# Nanobody mutations against the antidote epsilon protein

The target is the antidote epsilon protein of Gardnerella vaginalis.

Target sequence: MFGLFNSFRKSSSGNTLSSLDNYRLTLGIELFKERGAAVLGRLHRYQKKRNISIDDDSNPSIQASNKLSDLVNTKVYCISSFDELKKFNQQLDNVEKSFLKS

Starting nanobody, numbered sequentially along the chain: QVKLEESGGGSVQTGGSLRLTCAASGRTSNLLVMGWFRQAPGKEREFVSGIRRNGIPTGYADSVKGRFTISRDNAKNTVDLQMNSLKPEDTAIYYCAASGWDGSSSYGNPYQYWGQGTQVTVSS

All structures here are computer models of the complex, and the binding outcomes drawn from them are predicted rather than measured.

## 1. Arg52Asn

Q: The starting nanobody is the first template, meaning the best design so far. Its Arg52, in CDR2, forms a salt bridge with target Asp70. How does Arg52Asn fare?

A: The calculation strongly disfavors it, and the template stays. No reliable binding pose emerges. Asparagine is shorter and neutral, so the loss of the charge pair is the likely cause.

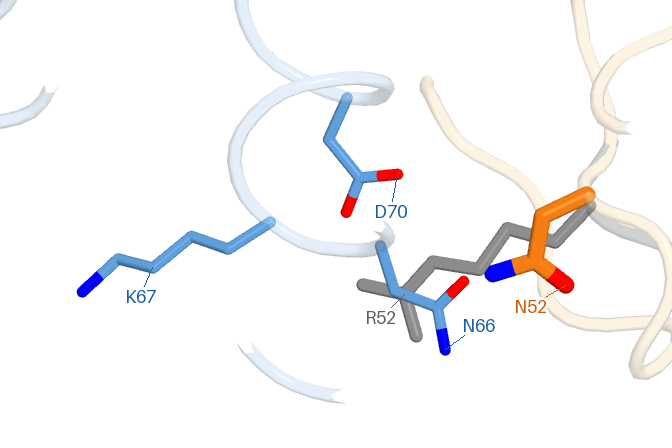
Arg52Asn, laid onto the template's pose near target Asn66, Lys67 and Asp70, with the old side chain gray, the new one orange and target residues blue. In every panel, a dashed line is a polar contact in that particular model; the discussion ignores those that don't recur across predictions.

## 2. Asn109Tyr

Q: Binder Asn109, in CDR3, only grazes target Ala37. What does Asn109Tyr do?

A: This variant is favored by the calculation and becomes the template. Tyr109 lies against Ala37, Leu40 and His44 on a target helix, while binder Pro110 eases away from Ala37. The ring probably covers a partly nonpolar surface that asparagine can hardly reach.

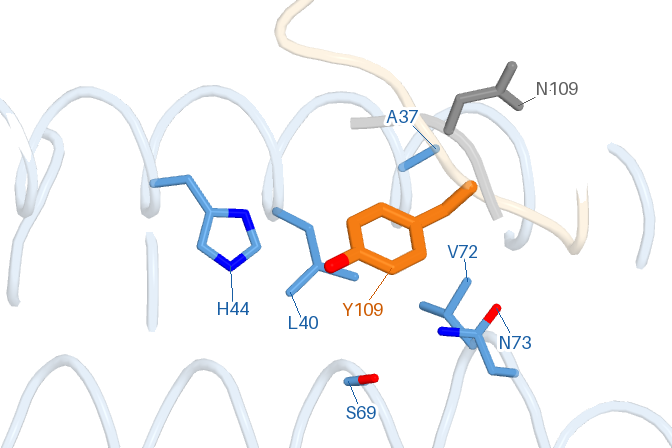
Asn109Tyr with target residues including Ala37, Leu40 and His44.

## 3. Tyr111Phe

Q: Binder Tyr111, in CDR3, rests against target Asn73 and hydrogen bonds to its backbone. What follows from Tyr111Phe?

A: The mutation is disfavored and is not kept. Phenylalanine still meets Asn73, but it has no hydroxyl to make the hydrogen bond. That bond appears to add something the ring alone cannot supply.

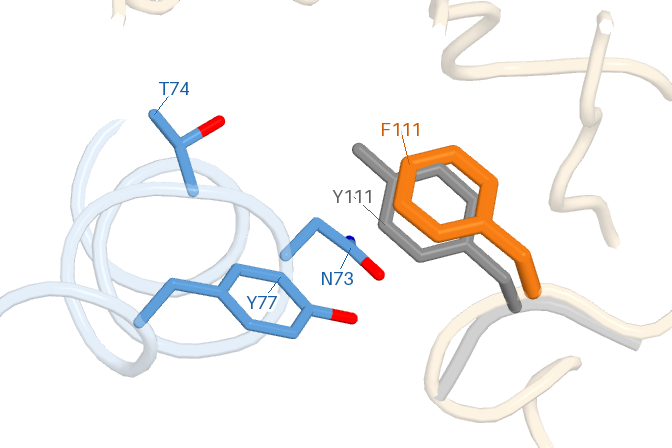
Tyr111Phe beside target Asn73, Thr74 and Tyr77.

## 4. Arg52Asn

Q: With Tyr109 in the template, binder Arg52 still pairs with target Asp70. How does Arg52Asn fare in this setting?

A: Again the calculation strongly disfavors it, and Arg52 stays. The nanobody cannot be placed with confidence, which suggests that the added CDR3 contacts do not substitute for the salt bridge.

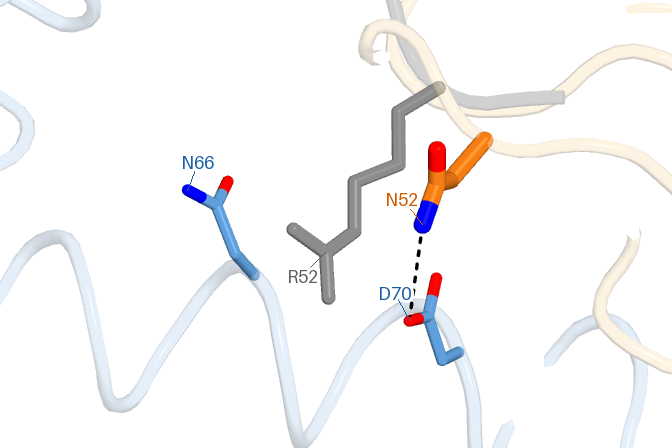
Arg52Asn near target Asn66 and Asp70.

## 5. Thr58Ile

Q: Binder Thr58, in CDR2, sits against target Asp70 and Thr74, a helical turn apart, and hydrogen bonds to Thr74. What is the effect of Thr58Ile?

A: It is disfavored, so the template is unchanged. Isoleucine keeps threonine's branched shape and touches both target residues, but makes no hydrogen bond. The missing hydroxyl is the probable cost.

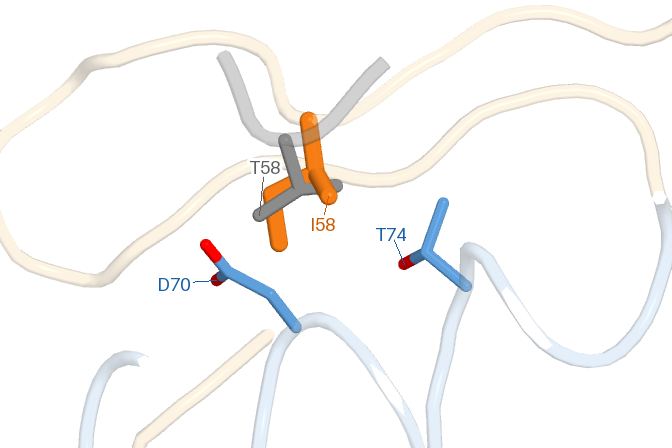
Thr58Ile beside target Asp70 and Thr74.

## 6. Thr58Leu

Q: Thr58Leu replaces the same binder threonine, which contacts target Asp70 and bonds to Thr74. How does leucine compare with the template?

A: The calculation disfavors it too, and Thr58 stays. Leucine touches both residues without the bond. Elsewhere, binder Leu32 gains contact with target Ser69, and binder Tyr109 hydrogen bonds to target Glu30, but these gains apparently do not repay the loss.

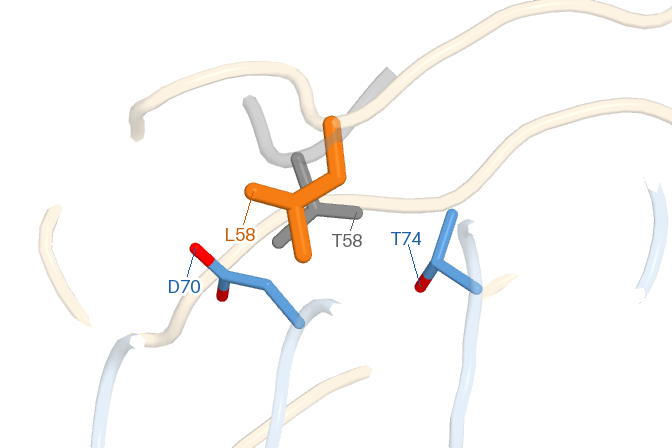
Thr58Leu beside target Asp70 and Thr74.

## 7. Tyr107Arg

Q: Binder Tyr107, in CDR3, lies over target Ala37 and Ala38. What happens with Tyr107Arg?

A: The calculation has no clear preference, and the template keeps tyrosine. Arginine exchanges the alanine contacts for a salt bridge with target Glu34, and binder Tyr109 also loses contact with Ala37. The new charge pair may roughly offset the lost packing.

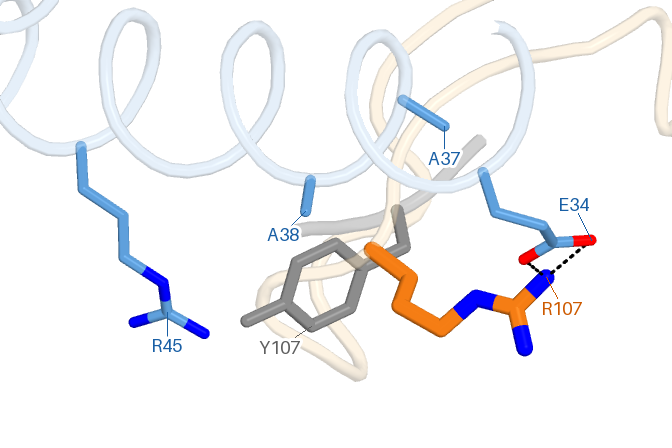
Tyr107Arg with target Glu34, Ala37, Ala38 and Arg45.

## 8. Ser99Gly

Q: Binder Ser99, in CDR3, makes only faint contact with target Asn73. How does Ser99Gly fare?

A: This variant is disfavored and set aside. Glycine has no lasting contact with the target, and binder Tyr109 loses its packing against target Ala37. These small changes do not clearly explain the result, though glycine may loosen the loop.

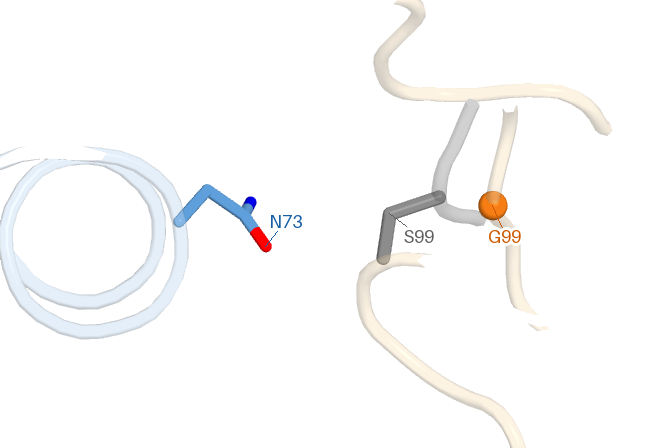
Ser99Gly near target Asn73.

## 9. Arg53Lys

Q: Binder Arg53, in CDR2, leans on Ile54 and forms a salt bridge with Asp55, both in a target loop. What does Arg53Lys do?

A: Lysine is disfavored by the calculation, so arginine remains. The salt bridge survives, but the Ile54 contact goes. Arginine's longer side chain and flat tip seem to provide useful packing as well as charge.

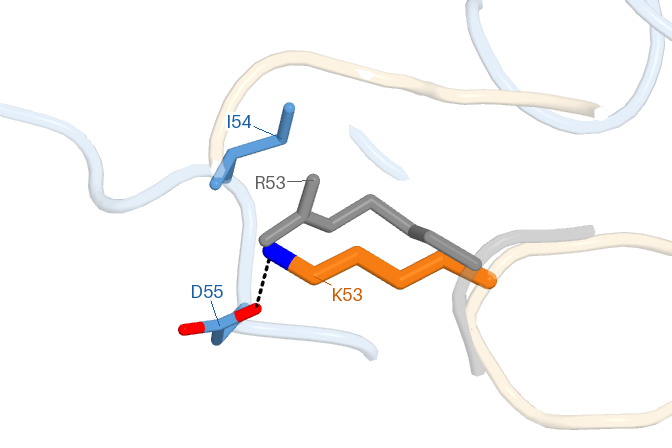
Arg53Lys beside target Ile54 and Asp55.

## 10. Thr58His

Q: Thr58His puts a polar ring where the binder's threonine touches target Asp70 and bonds to Thr74. What is the outcome?

A: It is strongly disfavored, and the template stands. The model finds no dependable pose. Histidine can form hydrogen bonds, but it is probably too bulky or wrongly shaped to reproduce this one.

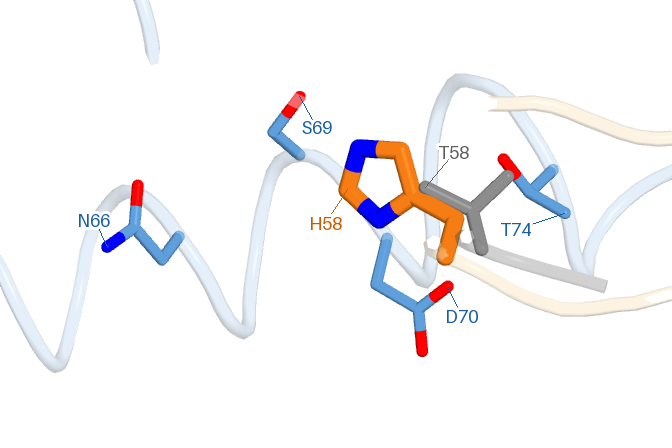
Thr58His with target Asn66, Ser69, Asp70 and Thr74.

## 11. Pro110Asn

Q: Binder Pro110, in CDR3, brushes target Lys33, Ala37 and Asn73. What comes of Pro110Asn?

A: The mutation is neither favored nor disfavored, and proline stays. Asparagine skims the same residues and target Val72. Neither side chain engages closely in this template, which may explain the tolerance.

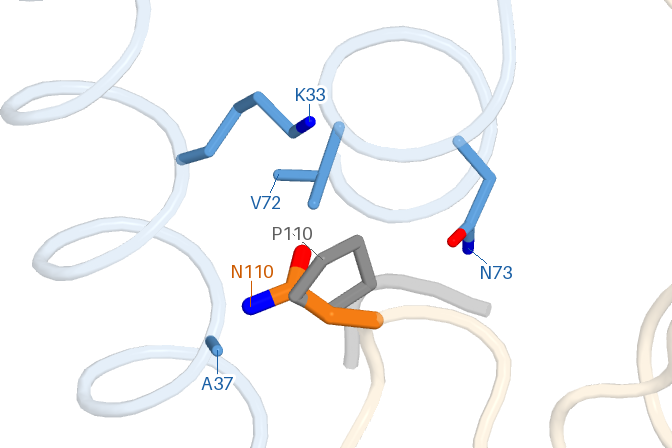
Pro110Asn near target Lys33, Ala37, Val72 and Asn73.

## 12. Gly50Thr

Q: Binder Gly50, in CDR2, has no consistent contact with the target. How does Gly50Thr fare?

A: The calculation favors it, and Thr50 joins Tyr109 in the template. Threonine hydrogen bonds to target Thr74, while binder Tyr109 gives up target Ala37 and bonds to Glu30. The gain plausibly comes from placing a hydroxyl within reach of Thr74, where glycine offers no side chain.

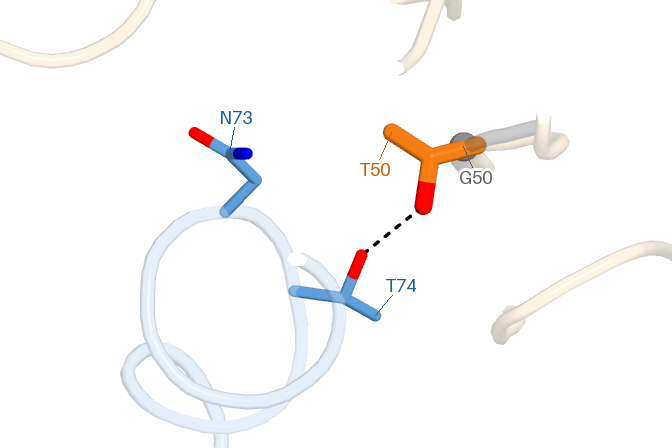
Gly50Thr beside target Asn73 and Thr74.

## 13. Tyr111Leu

Q: Binder Tyr111 still contacts target Asn73 and bonds to its backbone. What is the effect of Tyr111Leu?

A: Strongly disfavored by the calculation, this variant is dropped. It yields no trustworthy pose. Leucine lacks both the hydroxyl and the flat ring, so it probably cannot anchor CDR3 as tyrosine does.

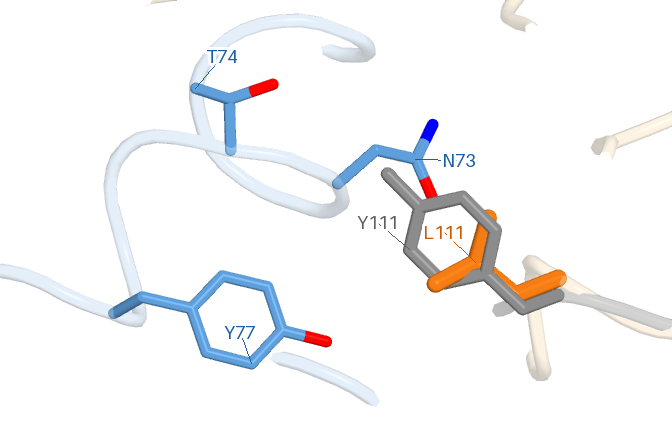
Tyr111Leu, laid onto the template's pose near target Asn73, Thr74 and Tyr77.

## 14. Thr58Glu

Q: Binder Thr58 touches target Asp70 and now shares target Thr74 as a hydrogen bond partner with binder Thr50. What happens with Thr58Glu?

A: The calculation disfavors it heavily, and Thr58 is retained. No convincing complex emerges. A likely reason is that glutamate brings extra length and a negative charge next to the negative Asp70.

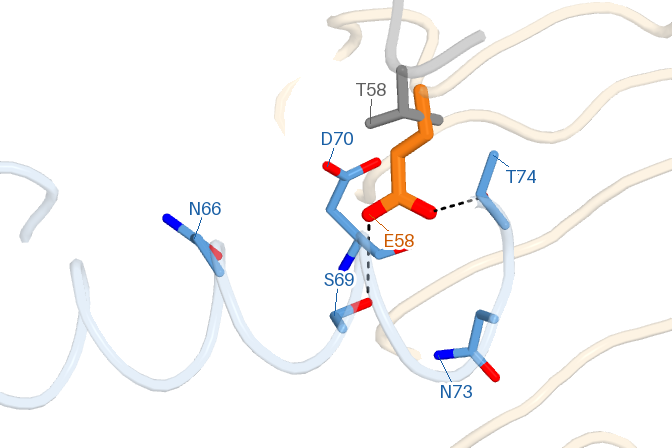
Thr58Glu with target residues including Asp70, Asn73 and Thr74.

## 15. Trp101Tyr

Q: Binder Trp101, in CDR3, covers target Gly41, His44 and Arg45 and hydrogen bonds to His44. What does Trp101Tyr do?

A: It is favored by the calculation and enters the template. Tyrosine keeps contact with His44, without the bond, and meets target Leu40 and Ile54 instead of Gly41 and Arg45. Binder Ser105 gains a hydrogen bond to target Lys48, and binder Tyr111 reaches target Tyr77. The smaller ring may fit better among the nonpolar side chains and let the rest of CDR3 settle.

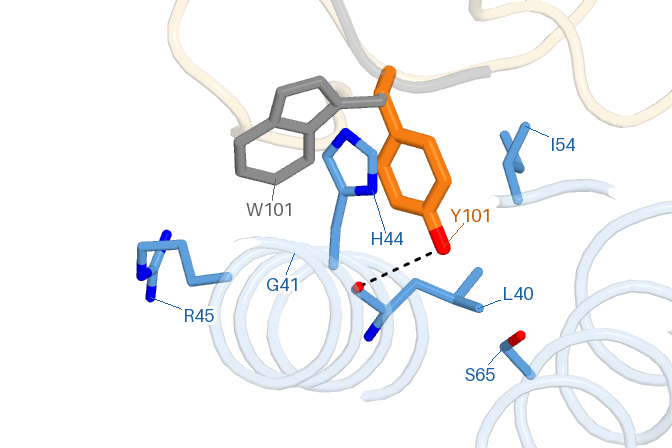
Trp101Tyr with target residues including Leu40, Gly41, His44, Arg45 and Ile54.

## 16. Tyr111Leu

Q: Binder Tyr111 now lies against both target Asn73 and Tyr77, and still bonds to the Asn73 backbone. How does Tyr111Leu fare here?

A: The calculation strongly disfavors it, leaving the template as it is. Leucine touches both residues and bonds to Asn73 through its own backbone, but the nanobody shifts and its Tyr109 loses contact with target Glu34. Tyrosine's side chain therefore seems to help set the binding orientation.

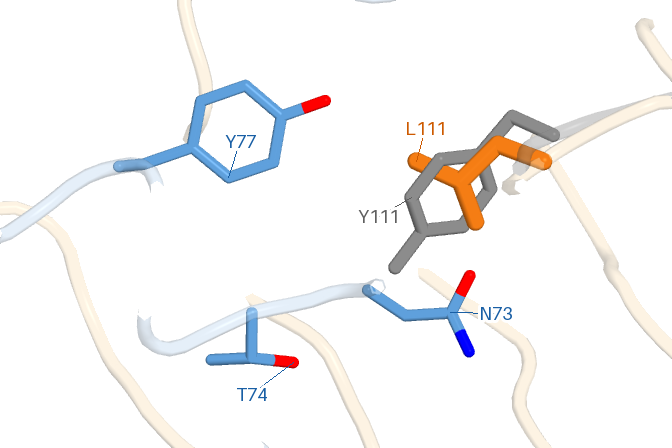
Tyr111Leu beside target Asn73, Thr74 and Tyr77.

## 17. Tyr111Phe

Q: In the same template, with binder Tyr111 contacting target Asn73 and Tyr77 and bonded to the Asn73 backbone, what follows from Tyr111Phe?

A: It is strongly disfavored and is not kept. Phenylalanine retains only the packing against Asn73. Binder Ser99 and Ser105 lose their hydrogen bonds to target Asn73 and Lys48, respectively, and binder Thr58 loses packing against target Thr74. New contacts from binder Tyr101 to target Gly41 and binder Tyr107 to target Ala38 do not compensate. The penalty exceeds that in variant 3, perhaps because more of the interface now depends on the hydroxyl's anchoring.

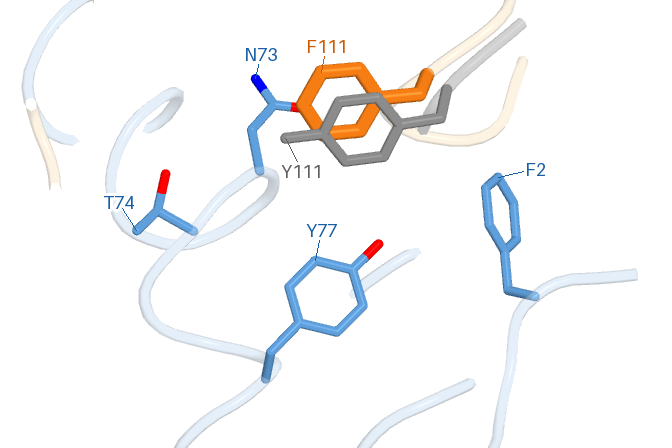
Tyr111Phe with target Phe2, Asn73, Thr74 and Tyr77.

## The final design and what the target wants

The best design is variant 15, which carries Gly50Thr + Trp101Tyr + Asn109Tyr. The calculation strongly favors it over the starting nanobody, and its interface is modeled with confidence.

Final sequence: QVKLEESGGGSVQTGGSLRLTCAASGRTSNLLVMGWFRQAPGKEREFVSTIRRNGIPTGYADSVKGRFTISRDNAKNTVDLQMNSLKPEDTAIYYCAASGYDGSSSYGYPYQYWGQGTQVTVSS

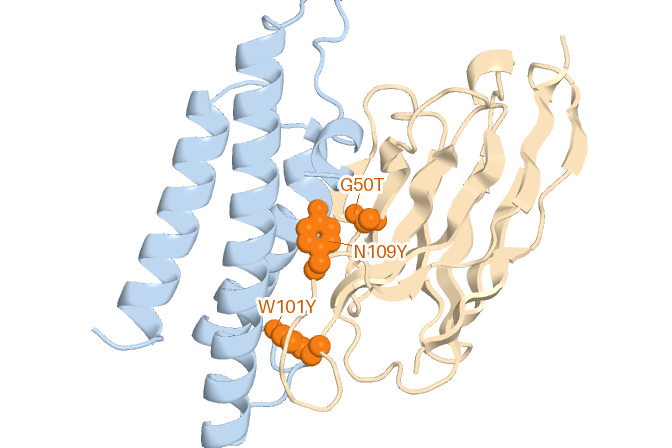
The whole final complex, with the target pale blue, the binder pale orange and the side chains of Gly50Thr + Trp101Tyr + Asn109Tyr as orange spheres.

The predictions favor a binder that matches the polar groups along the target's helical surface from Asp70 to Tyr77. That means arginine at binder position 52 for Asp70, compact threonines at 50 and 58 for Thr74, and tyrosine at 111 for the Asn73 backbone. Binder Val33 and Ser99 also meet Asn73. Framework Phe37 and Phe47 lie against target Tyr77, although no variant tests them.

Around this core, the predictions favor arginine at binder position 53, serving both target Ile54 and Asp55, and tyrosine over tryptophan at 101, against target Leu40, His44 and Ile54. Tyrosine is also preferred to asparagine at 109, though its partners change as the design develops: in the final model they are target Glu30, Lys33 and Glu34. Binder positions 107 and 110 each tolerate the one mutation tried, without gain.

The changes to avoid, by these predictions, are asparagine at binder position 52, lysine at 53, glycine at 99, a nonpolar, bulky or acidic side chain at 58, and loss of the tyrosine hydroxyl at 111.